Student: The target is an NAD(P)-binding domain-containing protein from a Cytophagales bacterium.

Target sequence: MSKTVLVFGATGKTGIQLCEALQEKGITHAAFVREGSQGKLTTESTLRLFGDVLNAEQVGHAIGSQPFTDIIVSLGSRELKNNPVRSEGTRNIVEALKAQNLNCRLHVVSAHGVGDSRSQLKGMSKLFANLFLKGTMQEHELQEGLVKENPGGYHIVRPVGLQDGPATGRVATSAEGKLPYNTIKRADVAQFIMDHLIAGSQGSVSISKG

Starting minibinder sequence: DDEALFRESLEEILEEANSSDDDDDDDKESKLYKKIKNLVSSFYDWVFFGGGDDEDFDEDDIEDLFYFIFGFLSMQNL

This is the structural model for those sequences.
């Protein structure tokens, strides 16, 4: 079955790994990027679609430009303050899919500790989050809620701490019990998403090194 | 305000982690680990000596907090 993929957040560290993995597997794909950031992408097979994820009209135009089967959302923020870029960008994507009646699956890079994975955090981490990160954690919760509303289905991936470096080829999931490690390579996150893109996986899962 | 000082420390770590200096990625990660260790140590000291302590923390709690902060910072730099 043919996949056509659109990547949001493609110029981030994980987004670059996603585009490299898509190119390596020969999967037709595009990246939604701001024009000033396109130079960060080195994959020649990646089609560039230009815009700002906070501009609903530009997001809608990009999503409707090709028959995308899957969208990967890898949005980050450089601020600790409650900055709704993840939730507003994700809302624009979901609302465009709904408004255009598109049956497109959403894959989202979220974080371990969000949603029902919060119960796996120890009390000291919960205290720290409540004191200093409450707004940001609520932002991640809102993003996940929006993605779950997508009629075309969703796949929420919650990595533990992201590291750069070559893929290890070993990924453990929370579906298999307690995660054995507290870090994962961004390249392994990308490969995990590629495998589940092809398999058509759904639901939410936390991942670490295996 | 101690809360503001910790938030400012977090923001400085995040800004420094996002900087485009010429350092090797391994050196940058090592420096990041050290800064997170210092923040965790300061927070632990604050909880036990100045900020009110509602909980008994052990080494597993300290390690969990370290990787929670590391994970959080890495997701901001996604």
């Amino acid at each position: 079955m043919s996949k056509t993929v659109l990547v949001f957040g493609a110029t981030g560290k994980t987004g670059i790994q996603l585009c490299e993995a898509l190119q390596e597997k020969g999967i037709t794909h595009a990246a939604f990027v701001r024009e000033g950031s396109q130079g960060k992408l080195t994959t020649e097979s990646t089609l560039r679609l230009f815009g700002d994820v906070l501009n609903a009209e530009q997001v809608g135009h990009a999503i409707g430009s090709q028959p995308f089967t899957d969208i990967i959302v890898s949005l980050g923020s450089r601020e600790l303050k409650n900055n709704p870029v993840r939730s507003e960008g994700t809302r624009n994507i979901v609302e465009a899919l709904k408004a255009q009646n598109l049956n497109c699956r959403l894959h989202v890079v979220s974080a371990h500790g969000v949603g029902d994975s919060r119960s796996q955090l120890k009390g000291m981490s919960k205290l720290f989050a409540n004191l200093f990160l409450k707004g940001t954690m609520q932002e991640h919760e809102l993003q996940e809620g929006l993605v779950k509303e997508n009629p075309g289905g969703y796949h929420i991936v919650r990595p533990v701490g992201l590291q750069d470096g070559p893929a290890t080829g070993r990924v453990a999931t929370s579906a298999e019990g307690k995660l054995p490690y507290n870090t994962i390579k961004r390249a392994d996150v990308a490969q995990f998403i590629m495998d589940h893109l092809i398999a058509g996986s759904q639901g939410s899962v936390s991942i670490s090194k295996g | 305000d101690d809360e503001a000082l910790f938030r400012e420390s977090l923001e400085e770590i995040l800004e420094e982690a996002n900087s485009s200096d010429d350092d090797d990625d391994d050196d940058k990660e090592s420096k990041l680990y050290k800064k997170i260790k210092n923040l965790v140590s300061s927070f632990y000291d604050w909880v036990f000596f100045g900020g009110g302590d509602d909980e008994d923390f052990d080494e597993d709690d300290i390690e969990d907090l370290f990787y929670f902060i590391f994970g959080f910072l890495s997701m901001q730099n996604l």

Tutor: Every structure and outcome here is a computed prediction, and none comes from an experiment.

Student: What does E29A+F72H do? The binder's Glu29 hydrogen-bonds to target Gln163, and its Phe72 rests against target Leu80, Leu133 and Thr136.

Tutor: It is predicted to impair binding severely, leaving no reliable model of the complex. Losing a hydrogen bond could contribute, as could putting a polar ring among leucines. The starting design remains the baseline.

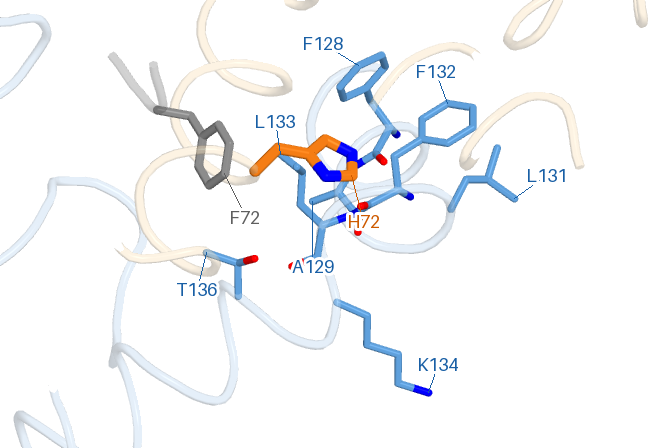
F72H overlaid on the baseline pose near target Phe128, Leu133 and Thr136, with the old side chain gray, the new one orange and target residues blue. Throughout, dashed lines are the polar contacts of just the one model drawn; the text counts only contacts that most of the models share.

Student: And L10S+F43Y? Binder Leu10 touches target Leu80 and Phe128, while binder Phe43 meets target Met124, Leu127, Phe128, Leu131 and Phe132.

Tutor: This mutant is far inferior by the score, and its placement is uncertain. Both substitutions bring a hydroxyl to a greasy surface, where it may lose water without finding a partner.

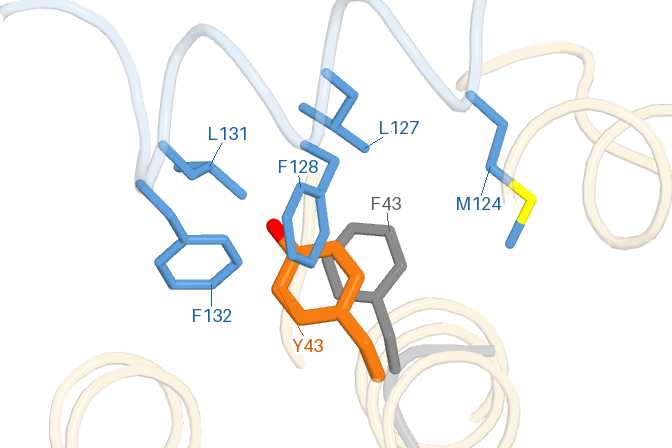
F43Y overlaid on the baseline pose beside target Met124, Leu127, Phe128, Leu131 and Phe132.

Student: F43L+F57R changes that same Phe43, along with Phe57, a binder loop residue touching target Met124.

Tutor: The pair is predicted to impair binding, again without a trustworthy pose. Leucine may cover the patch less fully, and arginine may be a poor neighbor for methionine.

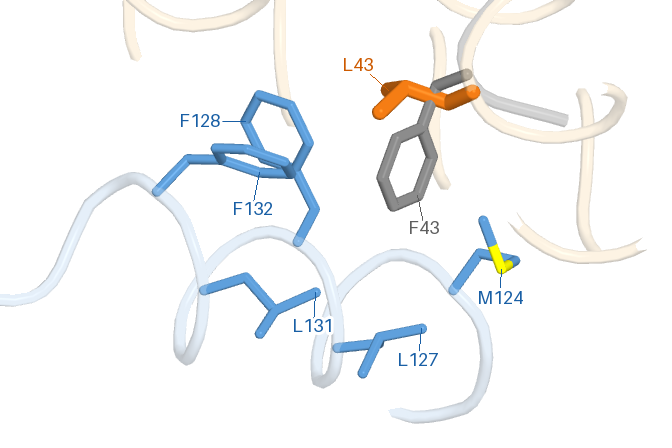
F43L beside target Met124, Leu127, Phe128, Leu131 and Phe132.

Student: What about N18D+D60Y? Binder Asn18 lies against target Arg78 and bonds to it through the backbone, and binder Asp60 only grazes target Lys122.

Tutor: By the score it is much inferior, with no dependable pose. Aspartate near arginine looks reasonable, so the old contacts offer little explanation.

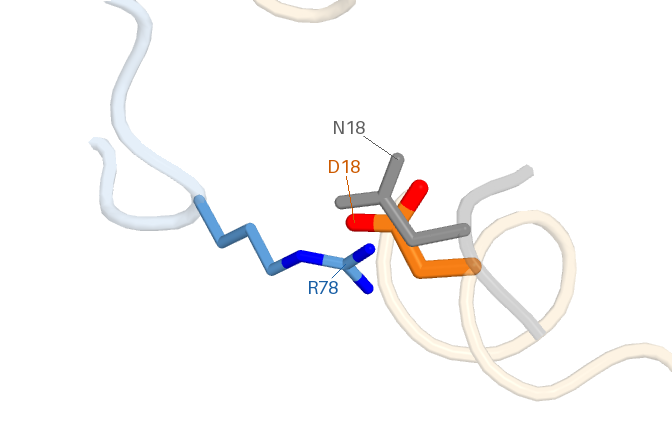
N18D overlaid on the baseline pose next to target Arg78.

Student: How does L14F+D21S fare? Leu14, in the binder's first helix, touches target Arg78 and Leu80. Its loop residue Asp21 has no lasting contact.

Tutor: It is predicted to improve binding and becomes the baseline. Phe14 keeps both neighbors and adds target Glu79, while Ser21 stays free of the target. The broader ring plausibly covers this loop better, though removing a charge from the acidic binder may also help.

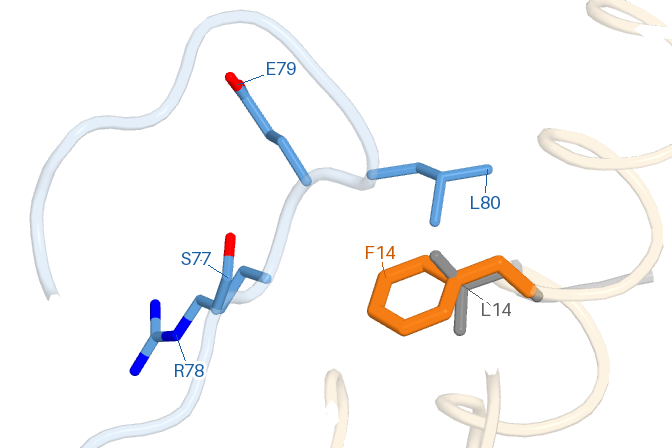
L14F beside target Ser77, Arg78, Glu79 and Leu80.

Student: F70H+M75T alters the binder's third helix. Phe70 touches target Gly161, Leu162, Gln163 and Thr183. Met75 touches target Ala111, Pro159 and Leu162, and its backbone bonds to target Arg86.

Tutor: The mutant is superior by the score, so both substitutions carry forward. His70 has no consistent contact, Thr75 keeps only Ala111 and Leu162, and the binder's hydrogen bonds to Gln163 disappear. However, binder Phe68 gains target Met137, and binder Phe72 gains Ala111. Smaller side chains may let the helix settle differently.

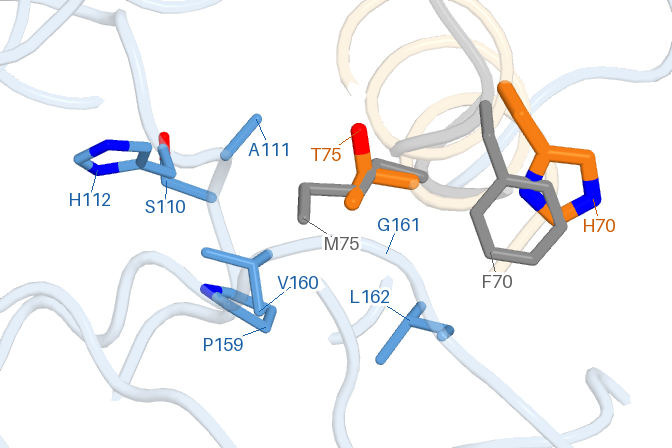
F70H+M75T near target Ala111, Pro159, Gly161 and Leu162.

Student: What happens with R7M+S74F? Binder Arg7 touches target Phe132 and bonds to the backbone of target Leu131. Binder Ser74 sits against target Leu162 and bonds to its backbone.

Tutor: That is predicted to impair binding, and the baseline stands. Met7 touches target Lys81 and Phe132, while Phe74 merely brushes target Leu162 and Arg186. Both hydrogen bonds are gone, probably because neither new side chain can donate one.

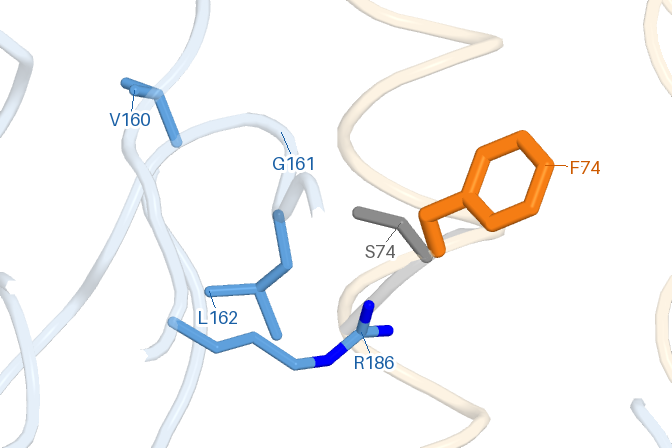
S74F near target Val160, Gly161, Leu162 and Arg186.

Student: And L10A+G71A? In this baseline, binder Leu10 leans on target Phe128, and binder Gly71 just skims target Gly161.

Tutor: A large drop in binding is predicted. Ala10 loses Phe128 and hardly reaches target Leu80, while Ala71 meets target Val160. Binder Phe68 and Phe72 lose their recently gained contacts. As with serine, shortening position 10 may leave a gap, but the added methyl at 71 could also displace the helix.

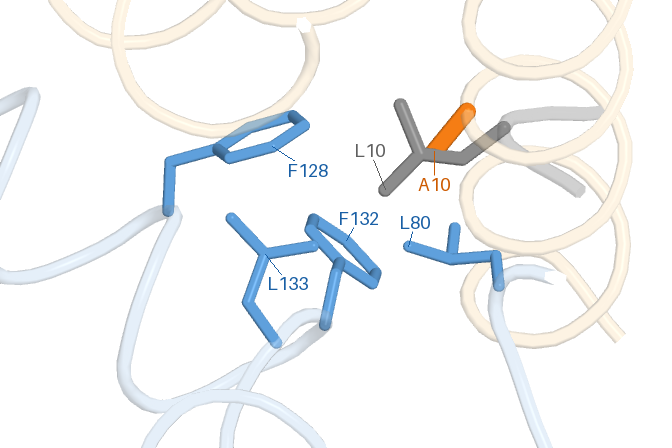
L10A near target Leu80, Phe128, Phe132 and Leu133.

Student: F6M+S74T changes binder Phe6, which touches target Phe132, and the serine bonded to the backbone of target Leu162.

Tutor: Superior by the score, this becomes the baseline. Met6 still touches Phe132, and Thr74 keeps both the bond and the contact with Leu162. Binder Glu29 also regains target Gln163. Threonine, unlike phenylalanine, preserves the hydroxyl, which may be why it is tolerated, but the gain cannot be assigned to either substitution.

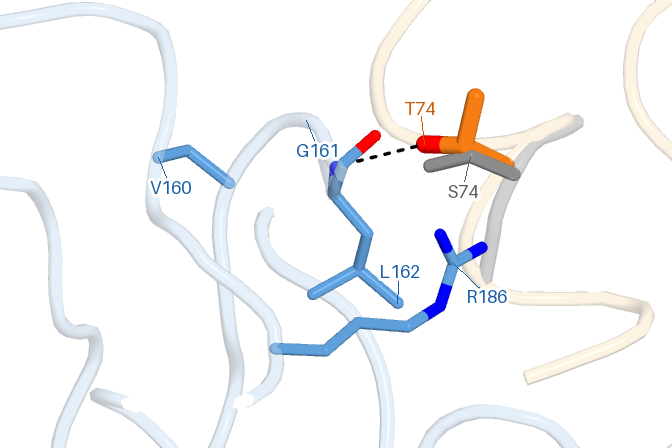
S74T near target Val160, Gly161, Leu162 and Arg186.

Student: What of F43D+Q76F? Binder Phe43 still covers its hydrophobic patch. Binder Gln76 hydrogen-bonds to target Arg86 and His140, touches target Thr136, and pairs backbone to backbone with target Ser77.

Tutor: The mutant is predicted to impair binding greatly, and no credible pose emerges. It likely mismatches both sites, with a charge on the greasy patch and a nonpolar ring among hydrogen-bonding partners.

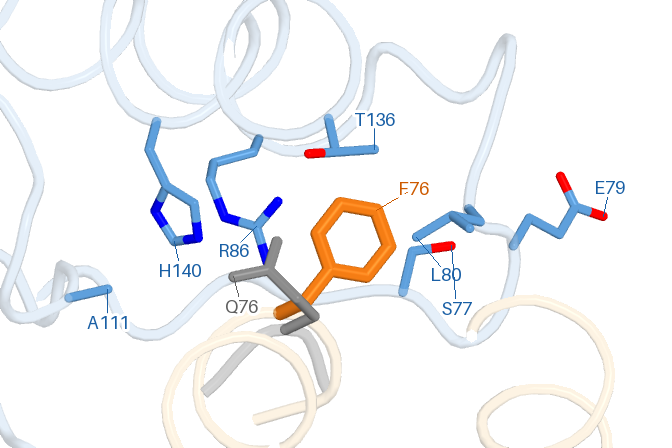
Q76F near target Ser77, Arg86, Thr136 and His140.

Student: How about D60E+L65V? Binder Asp60 is scarcely in reach of target Lys122. Binder Leu65 touches target Ser125 and Phe128, with a backbone bond to Ser125.

Tutor: It is about level by the score, so the baseline is kept. The longer Glu60 forms a salt bridge with Lys122, and Val65 trades Phe128 for target Met124 while holding Ser125. The effects may cancel, or both may be small.

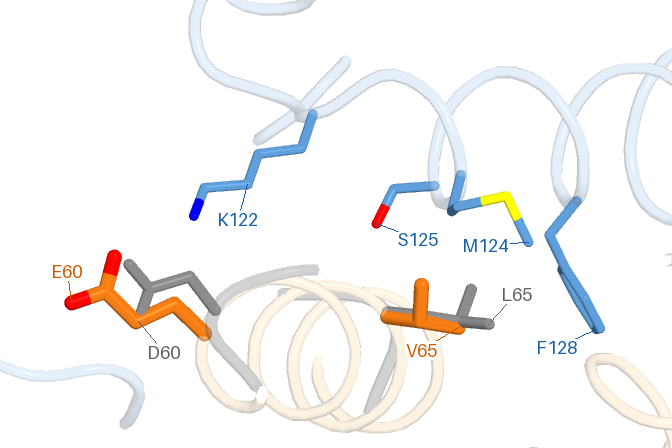
D60E+L65V near target Lys122, Met124, Ser125 and Phe128.

Student: In M6A+Y44M, the binder's Met6 starts against target Phe132, and its Tyr44 against target Met124. What follows?

Tutor: The result is far inferior by the score. Both new residues keep those partners, so their contacts do not explain the size of the loss. Elsewhere, binder Trp46 loses Phe132 and binder Leu10 loses target Leu80, suggesting that smaller side chains disturb the surrounding packing.

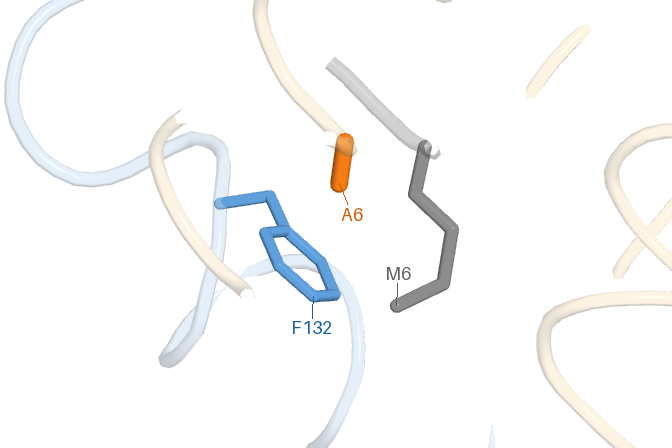
M6A next to target Phe132.

Student: And Y33R+L73V? Binder Tyr33 lightly touches target Gln163 and Thr183, and binder Leu73 contacts target Leu80.

Tutor: Predicted binding is essentially unchanged, and neither substitution is adopted. Arg33 stays just as marginal, and Val73 no longer holds Leu80. These positions seem to have some latitude.

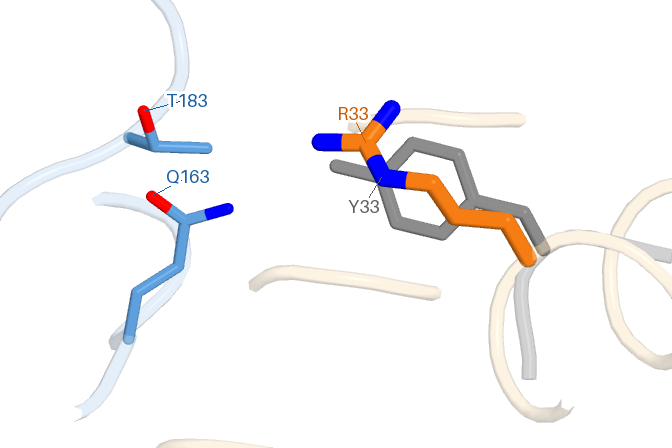
Y33R near target Gln163 and Thr183.

Student: What does I69V+F72H give? Binder Ile69 touches target Phe128, and binder Phe72 now sits among target Ala111, Leu133, Thr136, Met137 and His140.

Tutor: It is inferior by the score. Val69 retains Phe128. His72 gains a hydrogen bond to Thr136 but loses Ala111 and His140. Both mutants containing His72 fall behind, suggesting that this pocket prefers a nonpolar ring, although neither isolates the substitution.

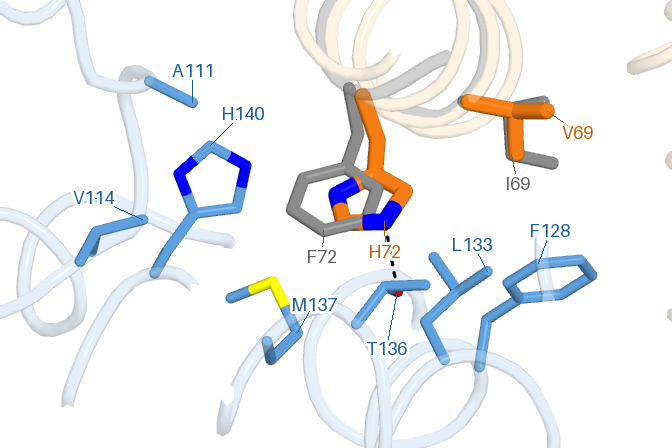
I69V+F72H near target Ala111, Phe128, Leu133, Thr136, Met137 and His140.

Student: F43I+Q76L revisits binder Phe43, on the patch around target Phe128, and binder Gln76, bonded to target Arg86 and His140.

Tutor: Binding is predicted to be heavily impaired. Ile43 reaches only Phe128. Leu76 keeps its backbone bonds and its contact with target Thr136, but cannot make glutamine's side-chain bonds. Lost coverage and lost polar pairing probably both matter.

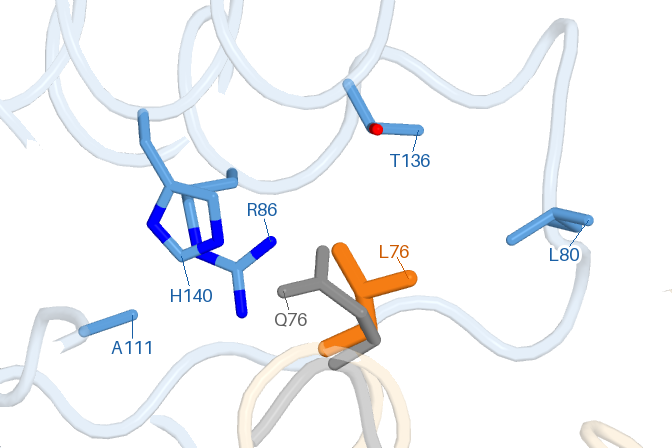
Q76L near target Leu80, Arg86, Thr136 and His140.

Student: What about F14Y+Q76E? Binder Phe14 lies along target Arg78, Glu79 and Leu80, and Gln76 has those same polar partners.

Tutor: This is predicted to impair binding, so the baseline holds. Tyr14 bonds to the backbone of target Ser77 but loses Arg78. Glu76 forms a salt bridge with target Arg86 and still bonds to target His140. The cost of shielding a charge from water may outweigh that bridge, or the tyrosine may fit less well.

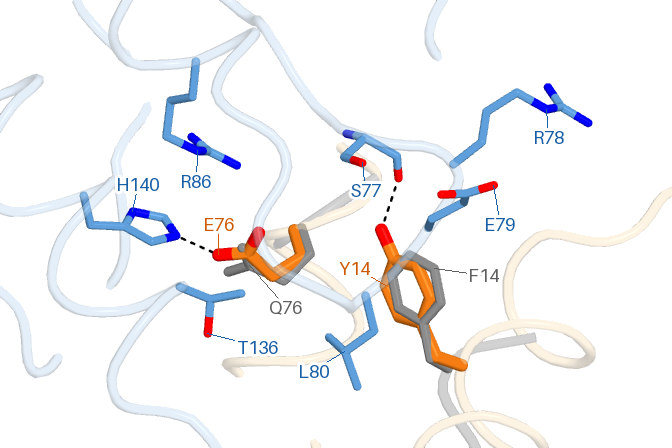
F14Y+Q76E near target Ser77, Arg78, Glu79, Leu80, Arg86 and His140.

Student: Which design comes out best overall?

Tutor: The one carrying F6M+L14F+D21S+F70H+S74T+M75T. It is far superior to the start by the score, and its interface is modelled with confidence.

Final sequence: DDEALMRESLEEIFEEANSSSDDDDDDKESKLYKKIKNLVSSFYDWVFFGGGDDEDFDEDDIEDLFYFIHGFLTTQNL

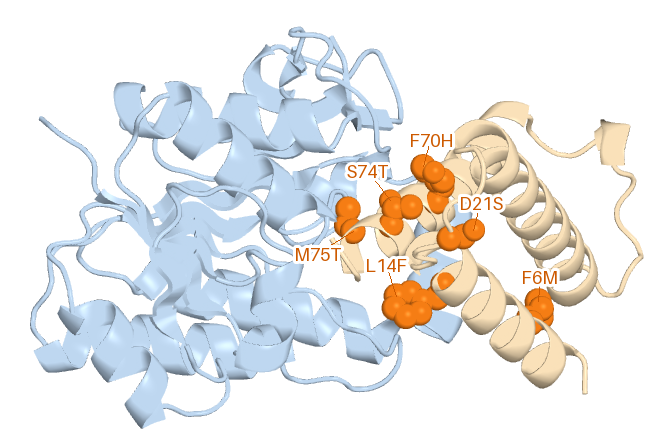
The whole final complex, with the target pale blue, the binder pale orange and the side chains that differ from the start as orange spheres.

Student: So what does this target want from a binder?

Tutor: The predictions favor broad hydrophobic cover over the target's stretch from Met124 to Leu133. Binder Phe43 is central, supported by Met6, Leu10, Tyr44 and Phe68. Phenylalanine is also favored at binder position 72, in the pocket by target Met137, and at 14, against the target loop from Arg78 to Leu80.

Polar contacts complement that cover. The preferred designs have a small hydroxyl side chain at binder position 74 for the backbone of target Leu162, and a neutral glutamine at 76 for target Arg86 and His140. Binder Arg7 bonds to the backbone of target Leu131, Asp64 holds target Lys122 and Ser125, and Leu78 makes backbone bonds to target Thr14 and Arg186. The more compact His70 and Thr75 are favored as a pair.

Since the substitutions all come in pairs, single-position preferences remain inferences. Still, the predictions argue against replacing binder Phe43 or Gln76, shrinking Leu10, cutting position 6 to alanine, making 72 polar or putting a bulky ring at 74. They also give little reason to trade hydrophobic cover for an extra hydrogen bond or salt bridge.